# A Four-Helix Minibinder on an RsbRD N-Terminal Domain Protein

The target is the bacterial RsbT co-antagonist protein RsbRD N-terminal domain-containing protein, and the sequence shown may be one domain of it.

Target sequence: MLLQEMLIENKGEILEVWVDRVLATYPEDGARIFKKEKNQFANPVGYAVKSSLWEVYALLFESETLEGLVPALNQLVKIRAVQEFIPSQAVSMAYKLKEVVKDFYHREKLADHEGWLTFEEKADILAYTLFDLYMASREQLHKTRLEEYRRGNPLLSEGGCCPSRLLPGNNAEKAKTLQNIL

Starting binder sequence: GKELIEKILYLFIFANKKFGDEYGDNFFGINFSDGDYYDKMYKELKKMNEKELEIVLKSYQEIFIIYILKIHR

All the structures and binding effects described here were computed, and none was measured.

## 1. E44Q/L45K

The reference, meaning the best design so far, was here the starting design. Both substitutions fell in the binder's helix 3. E44 lay against E37 and N39 in a target loop, with its negative charge close to that of E37. Its neighbor L45 only grazed the target's A42. Glutamine replaced the first and lysine the second.

The double variant was a poorer predicted binder, so the reference stayed. Q44 now rested on N39 and A42, while K45 had no lasting contact. Elsewhere, binder residues K40 and V56 gained contacts with F41 and A42, and Y10 lost T177. Losing the like charge near E37 did not bring a net gain; one possible reason is that a charged lysine suits the apolar surface of A42 less well than leucine, though the pair was not separated.

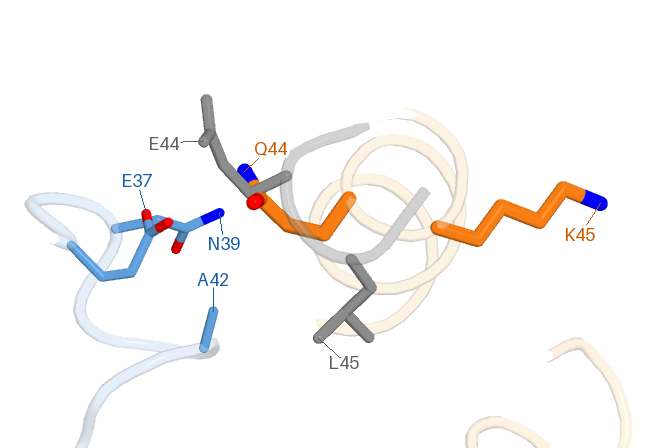
Close-up of E44Q/L45K with target residues E37, N39 and A42; the old side chains are gray, the new ones orange and the target's residues blue. Here and below, any dashes link polar atoms that lie close in one sampled model; the text counts only contacts that most of the models share.

## 2. K40V/E62S

K40, in helix 3, touched the target's N39 only lightly. E62, in helix 4, rested on V82 and Q83 of a target helix and hydrogen-bonded to Q83. Valine and serine took their places.

This variant was a far poorer predicted binder, and the reference was kept. V40 touched N39 as lightly as lysine had, but S62 kept only faint contact with V82 and Q83, without the hydrogen bond. The binder also settled differently: E6 reached N171 and A172, and Y10 met P163, while K7 and Y10 both lost I181 and Y10 lost T177. Serine's short side chain probably could not replace glutamate's reach, although the shifted pose and the second substitution leave its share uncertain.

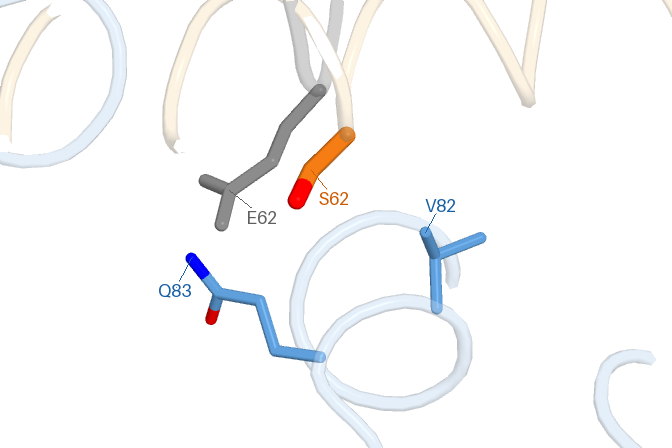
Close-up of E62S with target residues V82 and Q83.

## 3. F12D/I30M

F12 in helix 1 and I30 in a loop both lay against F41, an aromatic residue in a target loop. Aspartate replaced the phenylalanine, and methionine the isoleucine.

The result was a poorer predicted binder, and the reference did not change. D12 made no steady contact, while M30 left F41 for Q40 and P44. In the shifted pose Y10 lost T177 and L178, and F28 exchanged Q75 for P44; K40 gained F41 and L45 gained A42. A small, charged aspartate is a likely mismatch for aromatic F41, but I30M may have contributed as well.

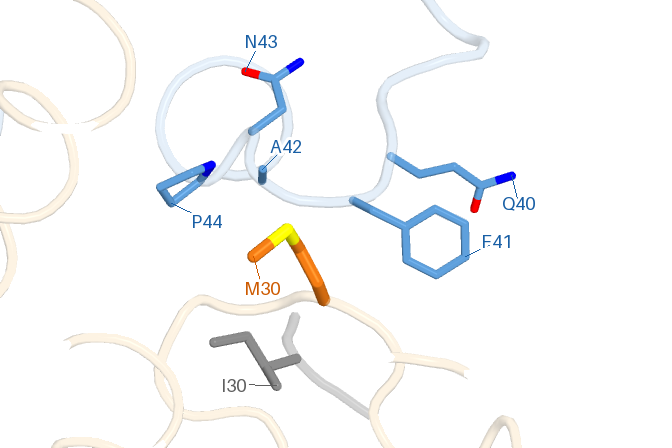
Close-up of I30M with target residues Q40, F41, A42, N43 and P44.

## 4. M48D

M48 sat in the loop between helices 3 and 4, its side chain against the target's E37. Aspartate replaced it, the only change in this round.

The variant was a far poorer predicted binder, and the reference held. Its modelled complex was too uncertain for new contacts to be read. The likely problem is charge: aspartate puts a negative group near the negative E37, where methionine had been neutral.

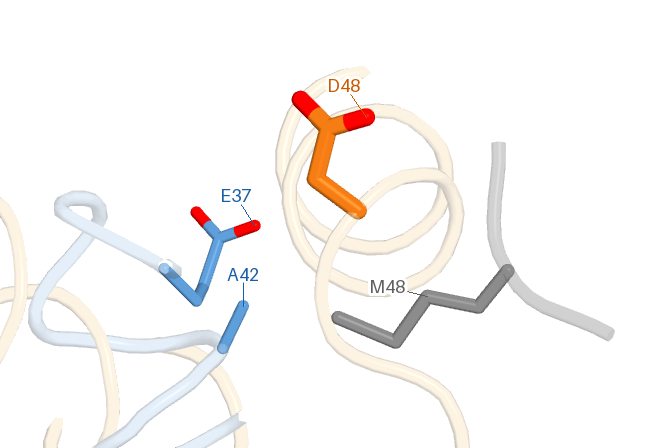
Close-up of M48D, laid onto the earlier design's pose, with target residues E37 and A42.

## 5. L11K/E62Y

L11, in helix 1, packed against the apolar residues I181 and L182 near the end of the target chain. E62 again supplied its contacts with V82 and Q83 and its hydrogen bond to Q83. The substitutions were lysine at 11 and tyrosine at 62.

Together they made a far poorer predicted binder, leaving the reference in place. K11 had no steady contact. Y62 still covered V82 and Q83 but lost the hydrogen bond. The pose moved too: F28 and S59 gained P44 and I65 gained L156, while Y10 lost T177, F28 lost Q75 and E44 lost E37. Lysine's charge probably fits poorly beside I181 and L182, but the effects of the two changes cannot be divided.

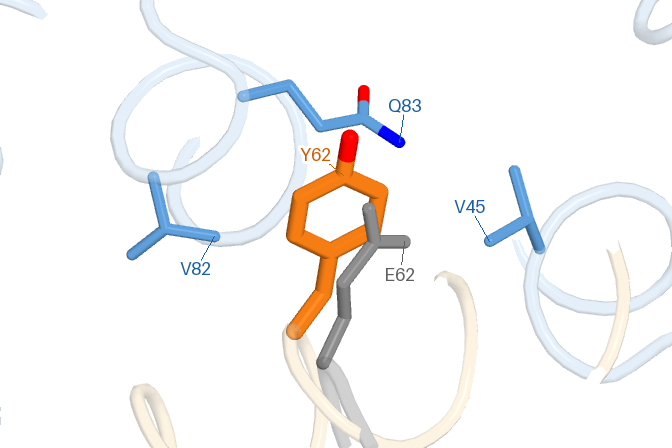
Close-up of E62Y with target residues V45, V82 and Q83.

## 6. E52T/F64I

Both positions were in helix 4. E52 lay against the target's I33, whereas F64 had no steady target contact. Threonine and isoleucine were substituted.

The pair was a poorer predicted binder, and the reference remained. T52 still met I33, and I64 even gained a contact with L182. Away from these sites, F14 lost L167 and E44 lost E37. The local contacts do not account for the decline.

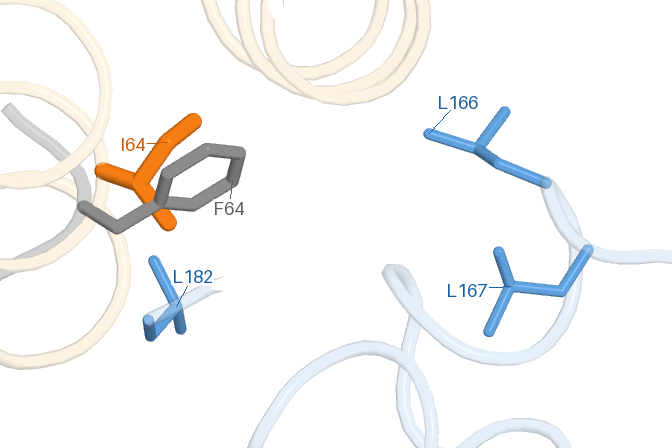
Close-up of F64I with target residues L166, L167 and L182.

## 7. S59F

S59, in helix 4, lightly touched F34, P44 and V45 on the target. Phenylalanine replaced it, with no other change.

This was a far poorer predicted binder, so the reference was retained. No trustworthy arrangement of the complex emerged from which to read contacts. Size is the likely difficulty, since a large aromatic ring had to fit where a small serine had sat close to three residues.

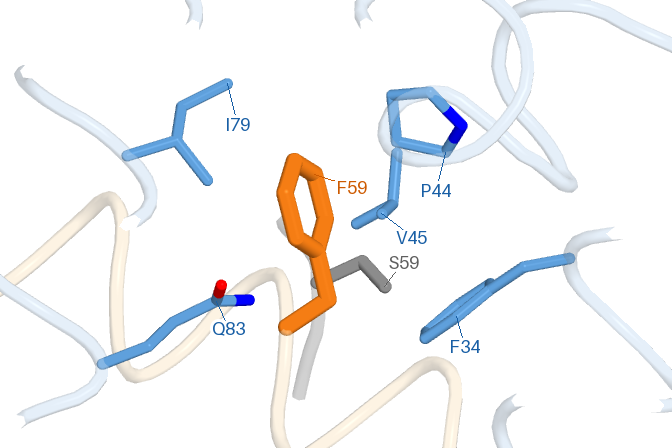
Close-up of S59F with target residues F34, P44, V45, I79 and Q83.

## 8. M41Q/R73Q

M41, in helix 3, lay against the target's F41. R73, at the binder's C-terminal end, made only slight contact with N74 and K78. Each was replaced by glutamine.

The variant was a better predicted binder and became the reference. Q41 kept its contact with the target's F41 and added a hydrogen bond to N39; Q73 both touched and hydrogen-bonded to Q140. As the pose shifted, I8, L9 and L45 also reached F41, while K7 lost I181, Y10 lost T177 and E44 lost E37. Glutamine's ability to hydrogen-bond with polar neighbors probably helped, but the two substitutions were not tested apart.

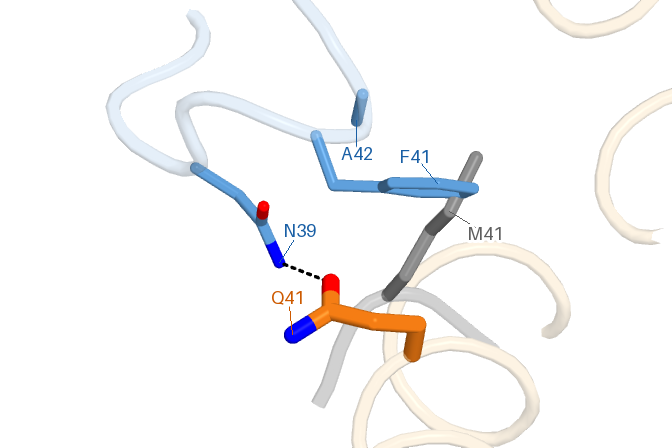
Close-up of M41Q with target residues N39, F41 and A42.

## 9. Q41S/Q61I

In the new reference, Q41 combined packing on the target's F41 with its hydrogen bond to N39. Q61, in helix 4, had no steady contact. Serine and isoleucine replaced them.

The change gave a poorer predicted binder, and the reference stood. S41 still met F41 but no longer hydrogen-bonded to N39. I61 gained L167, and I65 gained P163. With the pose shifted, M48 and V56 both lost A42, and F64 lost C161. Serine is probably too short to do glutamine's job at 41, though Q61I was present too.

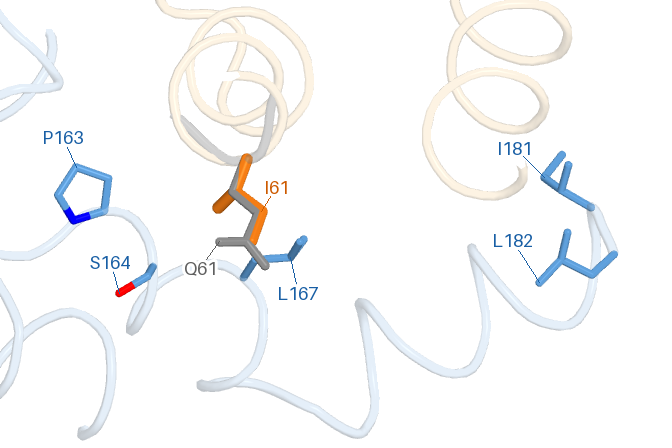
Close-up of Q61I with target residues P163, S164, L167, I181 and L182.

## 10. L45I

L45, in helix 3, now rested on the target's F41 and A42. Isoleucine was the single substitution.

It yielded a poorer predicted binder, and the reference was unchanged. I45 kept both contacts, but L9 lost F41, F64 lost C161 and H72 lost T144. Since leucine and isoleucine are similarly greasy, the difference may lie in side-chain shape; the contacts at the site itself do not reveal it.

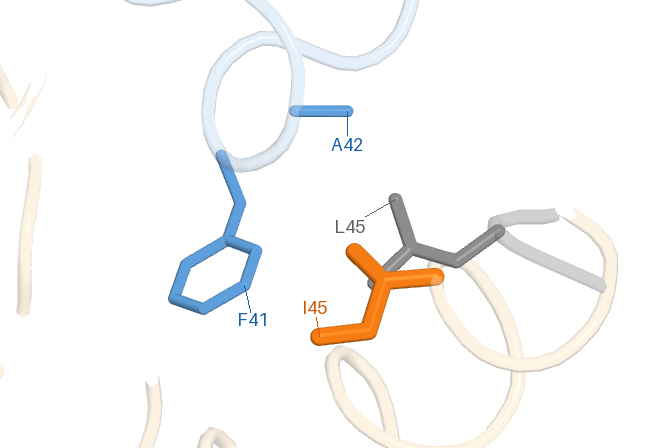
Close-up of L45I with target residues F41 and A42.

## 11. M48P

In this reference, the loop residue M48 lay against the target's A42 instead of E37. Proline took its place, alone.

The outcome was a far poorer predicted binder, and the reference was kept. The model gave no dependable placement, so the new contacts are unknown. Proline's rigid ring restricts the backbone and lacks methionine's length, and either could plausibly disturb this loop.

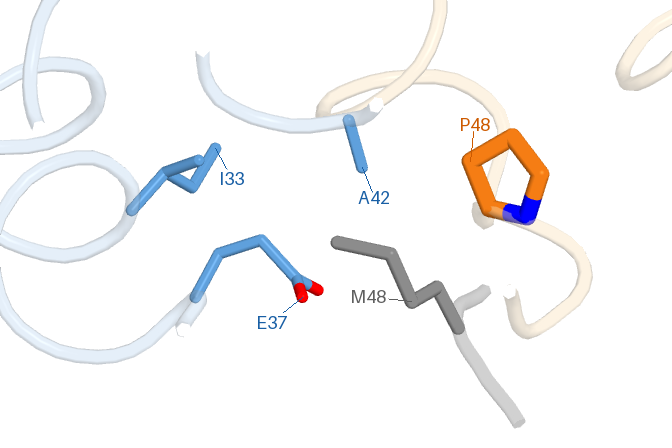
Close-up of M48P with target residues I33, E37 and A42.

## 12. E62I/L69W

E62 still contacted V82 and Q83, with its hydrogen bond to Q83. Further along helix 4, L69 lay between L141 and T144 of the target. Isoleucine and tryptophan were introduced.

The pair was a poorer predicted binder, so the reference did not move. I62 touched I79, V82 and Q83, and W69 touched K78, V82 and L141 but left T144. S59 gained P44, I68 gained E148 and H72 gained E147; I55 lost G30, and K70 moved away from the like charge of K78. Added apolar contact may not have made up for the hydrogen bond lost at 62, but L69W could also be responsible.

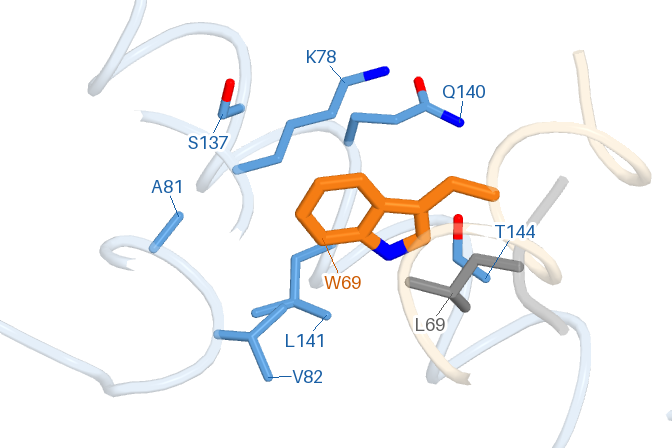
Close-up of L69W with target residues K78, A81, V82, S137, Q140, L141 and T144.

## 13. L57P/Y67K

L57, within helix 4, had no steady target contact, and Y67, in the same helix, only skimmed Q75. Proline and lysine replaced them.

This was a far poorer predicted binder, and the reference remained. The computed complex was too unsure to show what either residue touched. Proline commonly disrupts a helix, and helix 4 carries many of the binder's contacts, so L57P is a plausible cause, though not an isolated one.

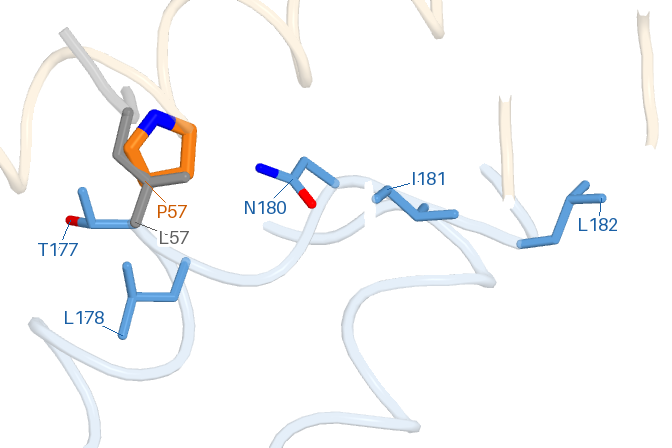
Close-up of L57P with target residues T177, L178, N180, I181 and L182.

## 14. Y60H

Y60, in helix 4, hydrogen-bonded through its side chain to the backbone of the target's F41 and packed on F41 and P44. Histidine was the only substitution.

The result was a far better predicted binder, and it became the reference. H60 kept the hydrogen bond and the contact with F41 but gave up P44. In helix 2, F27 gained a hydrogen bond from its backbone to Q40, along with contacts to Q75 and I79, and K70 no longer sat near the like-charged K78. A smaller, more polar aromatic ring may suit this spot better, but these modest changes do not fully explain so large an effect.

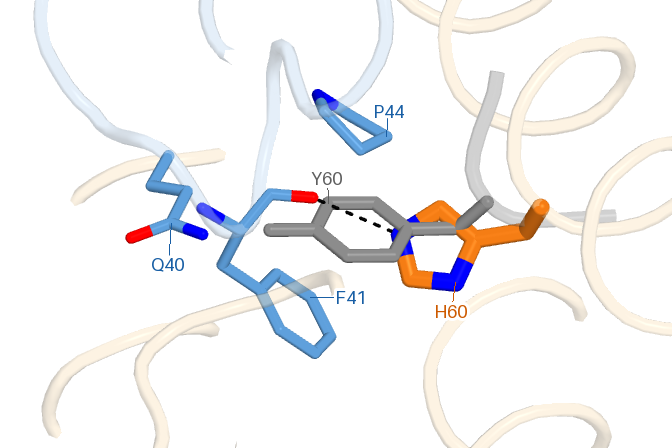
Close-up of Y60H with target residues Q40, F41 and P44.

## 15. K17P/E62S

K17, in helix 1, lay against the target's L182, and E62 kept its usual contacts with V82 and Q83. Proline and serine were substituted.

The double variant was a far poorer predicted binder, and the reference held its place. P17 had no steady contact, and S62 touched V82 and Q83 only faintly, without the hydrogen bond. The pose shifted, with K7 gaining I181 and Y10 gaining T177 and L178, while I65 lost L156. Proline's tendency to break helices may have mattered, as may the shortened side chain at 62.

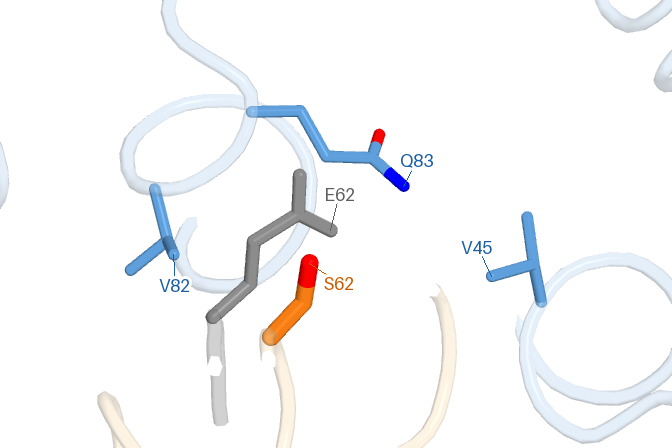
Close-up of E62S with target residues V45, V82 and Q83.

## 16. E62D/I65L

E62 again contacted V82 and Q83 and hydrogen-bonded to Q83. I65, one turn further along helix 4, rested on V82 and L156. Aspartate and leucine replaced them.

The variant was about an equal predicted binder, and the reference was not replaced. D62 kept the hydrogen bond but lost the packing, and L65 kept V82 but lost L156. K7 and Y10 gained I181 and F14 gained L167, whereas L69 lost Q140 and H72 lost T144. Keeping the negative charge and hydrogen bond at 62 may have limited the cost.

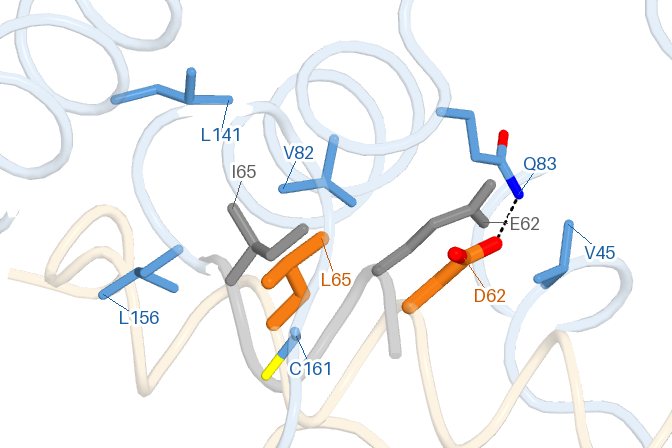
Close-up of I65L/E62D with target residues V45, V82, Q83, L141, L156 and C161.

## The best design

The overall best was the Y60H variant from round 14, which carries M41Q, R73Q and Y60H. It was a far better predicted binder than the starting design.

Final binder sequence: GKELIEKILYLFIFANKKFGDEYGDNFFGINFSDGDYYDKQYKELKKMNEKELEIVLKSHQEIFIIYILKIHQ

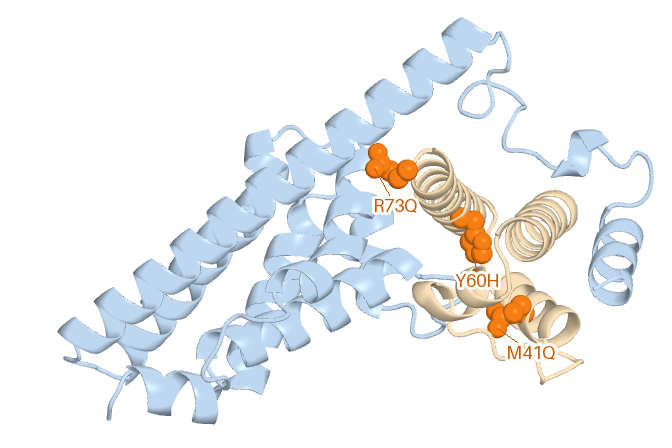
The whole final complex, with the target pale blue, the binder pale orange and the side chains that differ from the start shown as orange spheres.

## What this target wants from a binder

The predictions favor a greasy surface around the target's F41, A42 and P44, with a few well-placed polar groups. Binder residues I8, L9, F12, F28 and I30 supply much of that surface. Histidine at 60 has the clearest support, having been tested alone. Glutamine at 41 is favored for joining contact with F41 to a hydrogen bond with N39, and glutamine at 73 for meeting Q140, though their gain came jointly.

At 62, the predictions favor an acidic side chain that hydrogen-bonds to Q83. Serine, tyrosine and isoleucine all lost that bond in poorer predicted binders, while aspartate kept it at about equal standing; each, however, came with a second substitution.

Some positions tolerate little change. Methionine at 48 was preferred to aspartate and proline, serine at 59 to phenylalanine, and leucine at 45 to isoleucine, all in single tests. Charge at 11 or 12, facing apolar or aromatic target residues, looks unwise, as does proline at 17 or 57, but those warnings come from paired substitutions. Gaining a contact is not enough by itself: several poorer predicted binders gained some.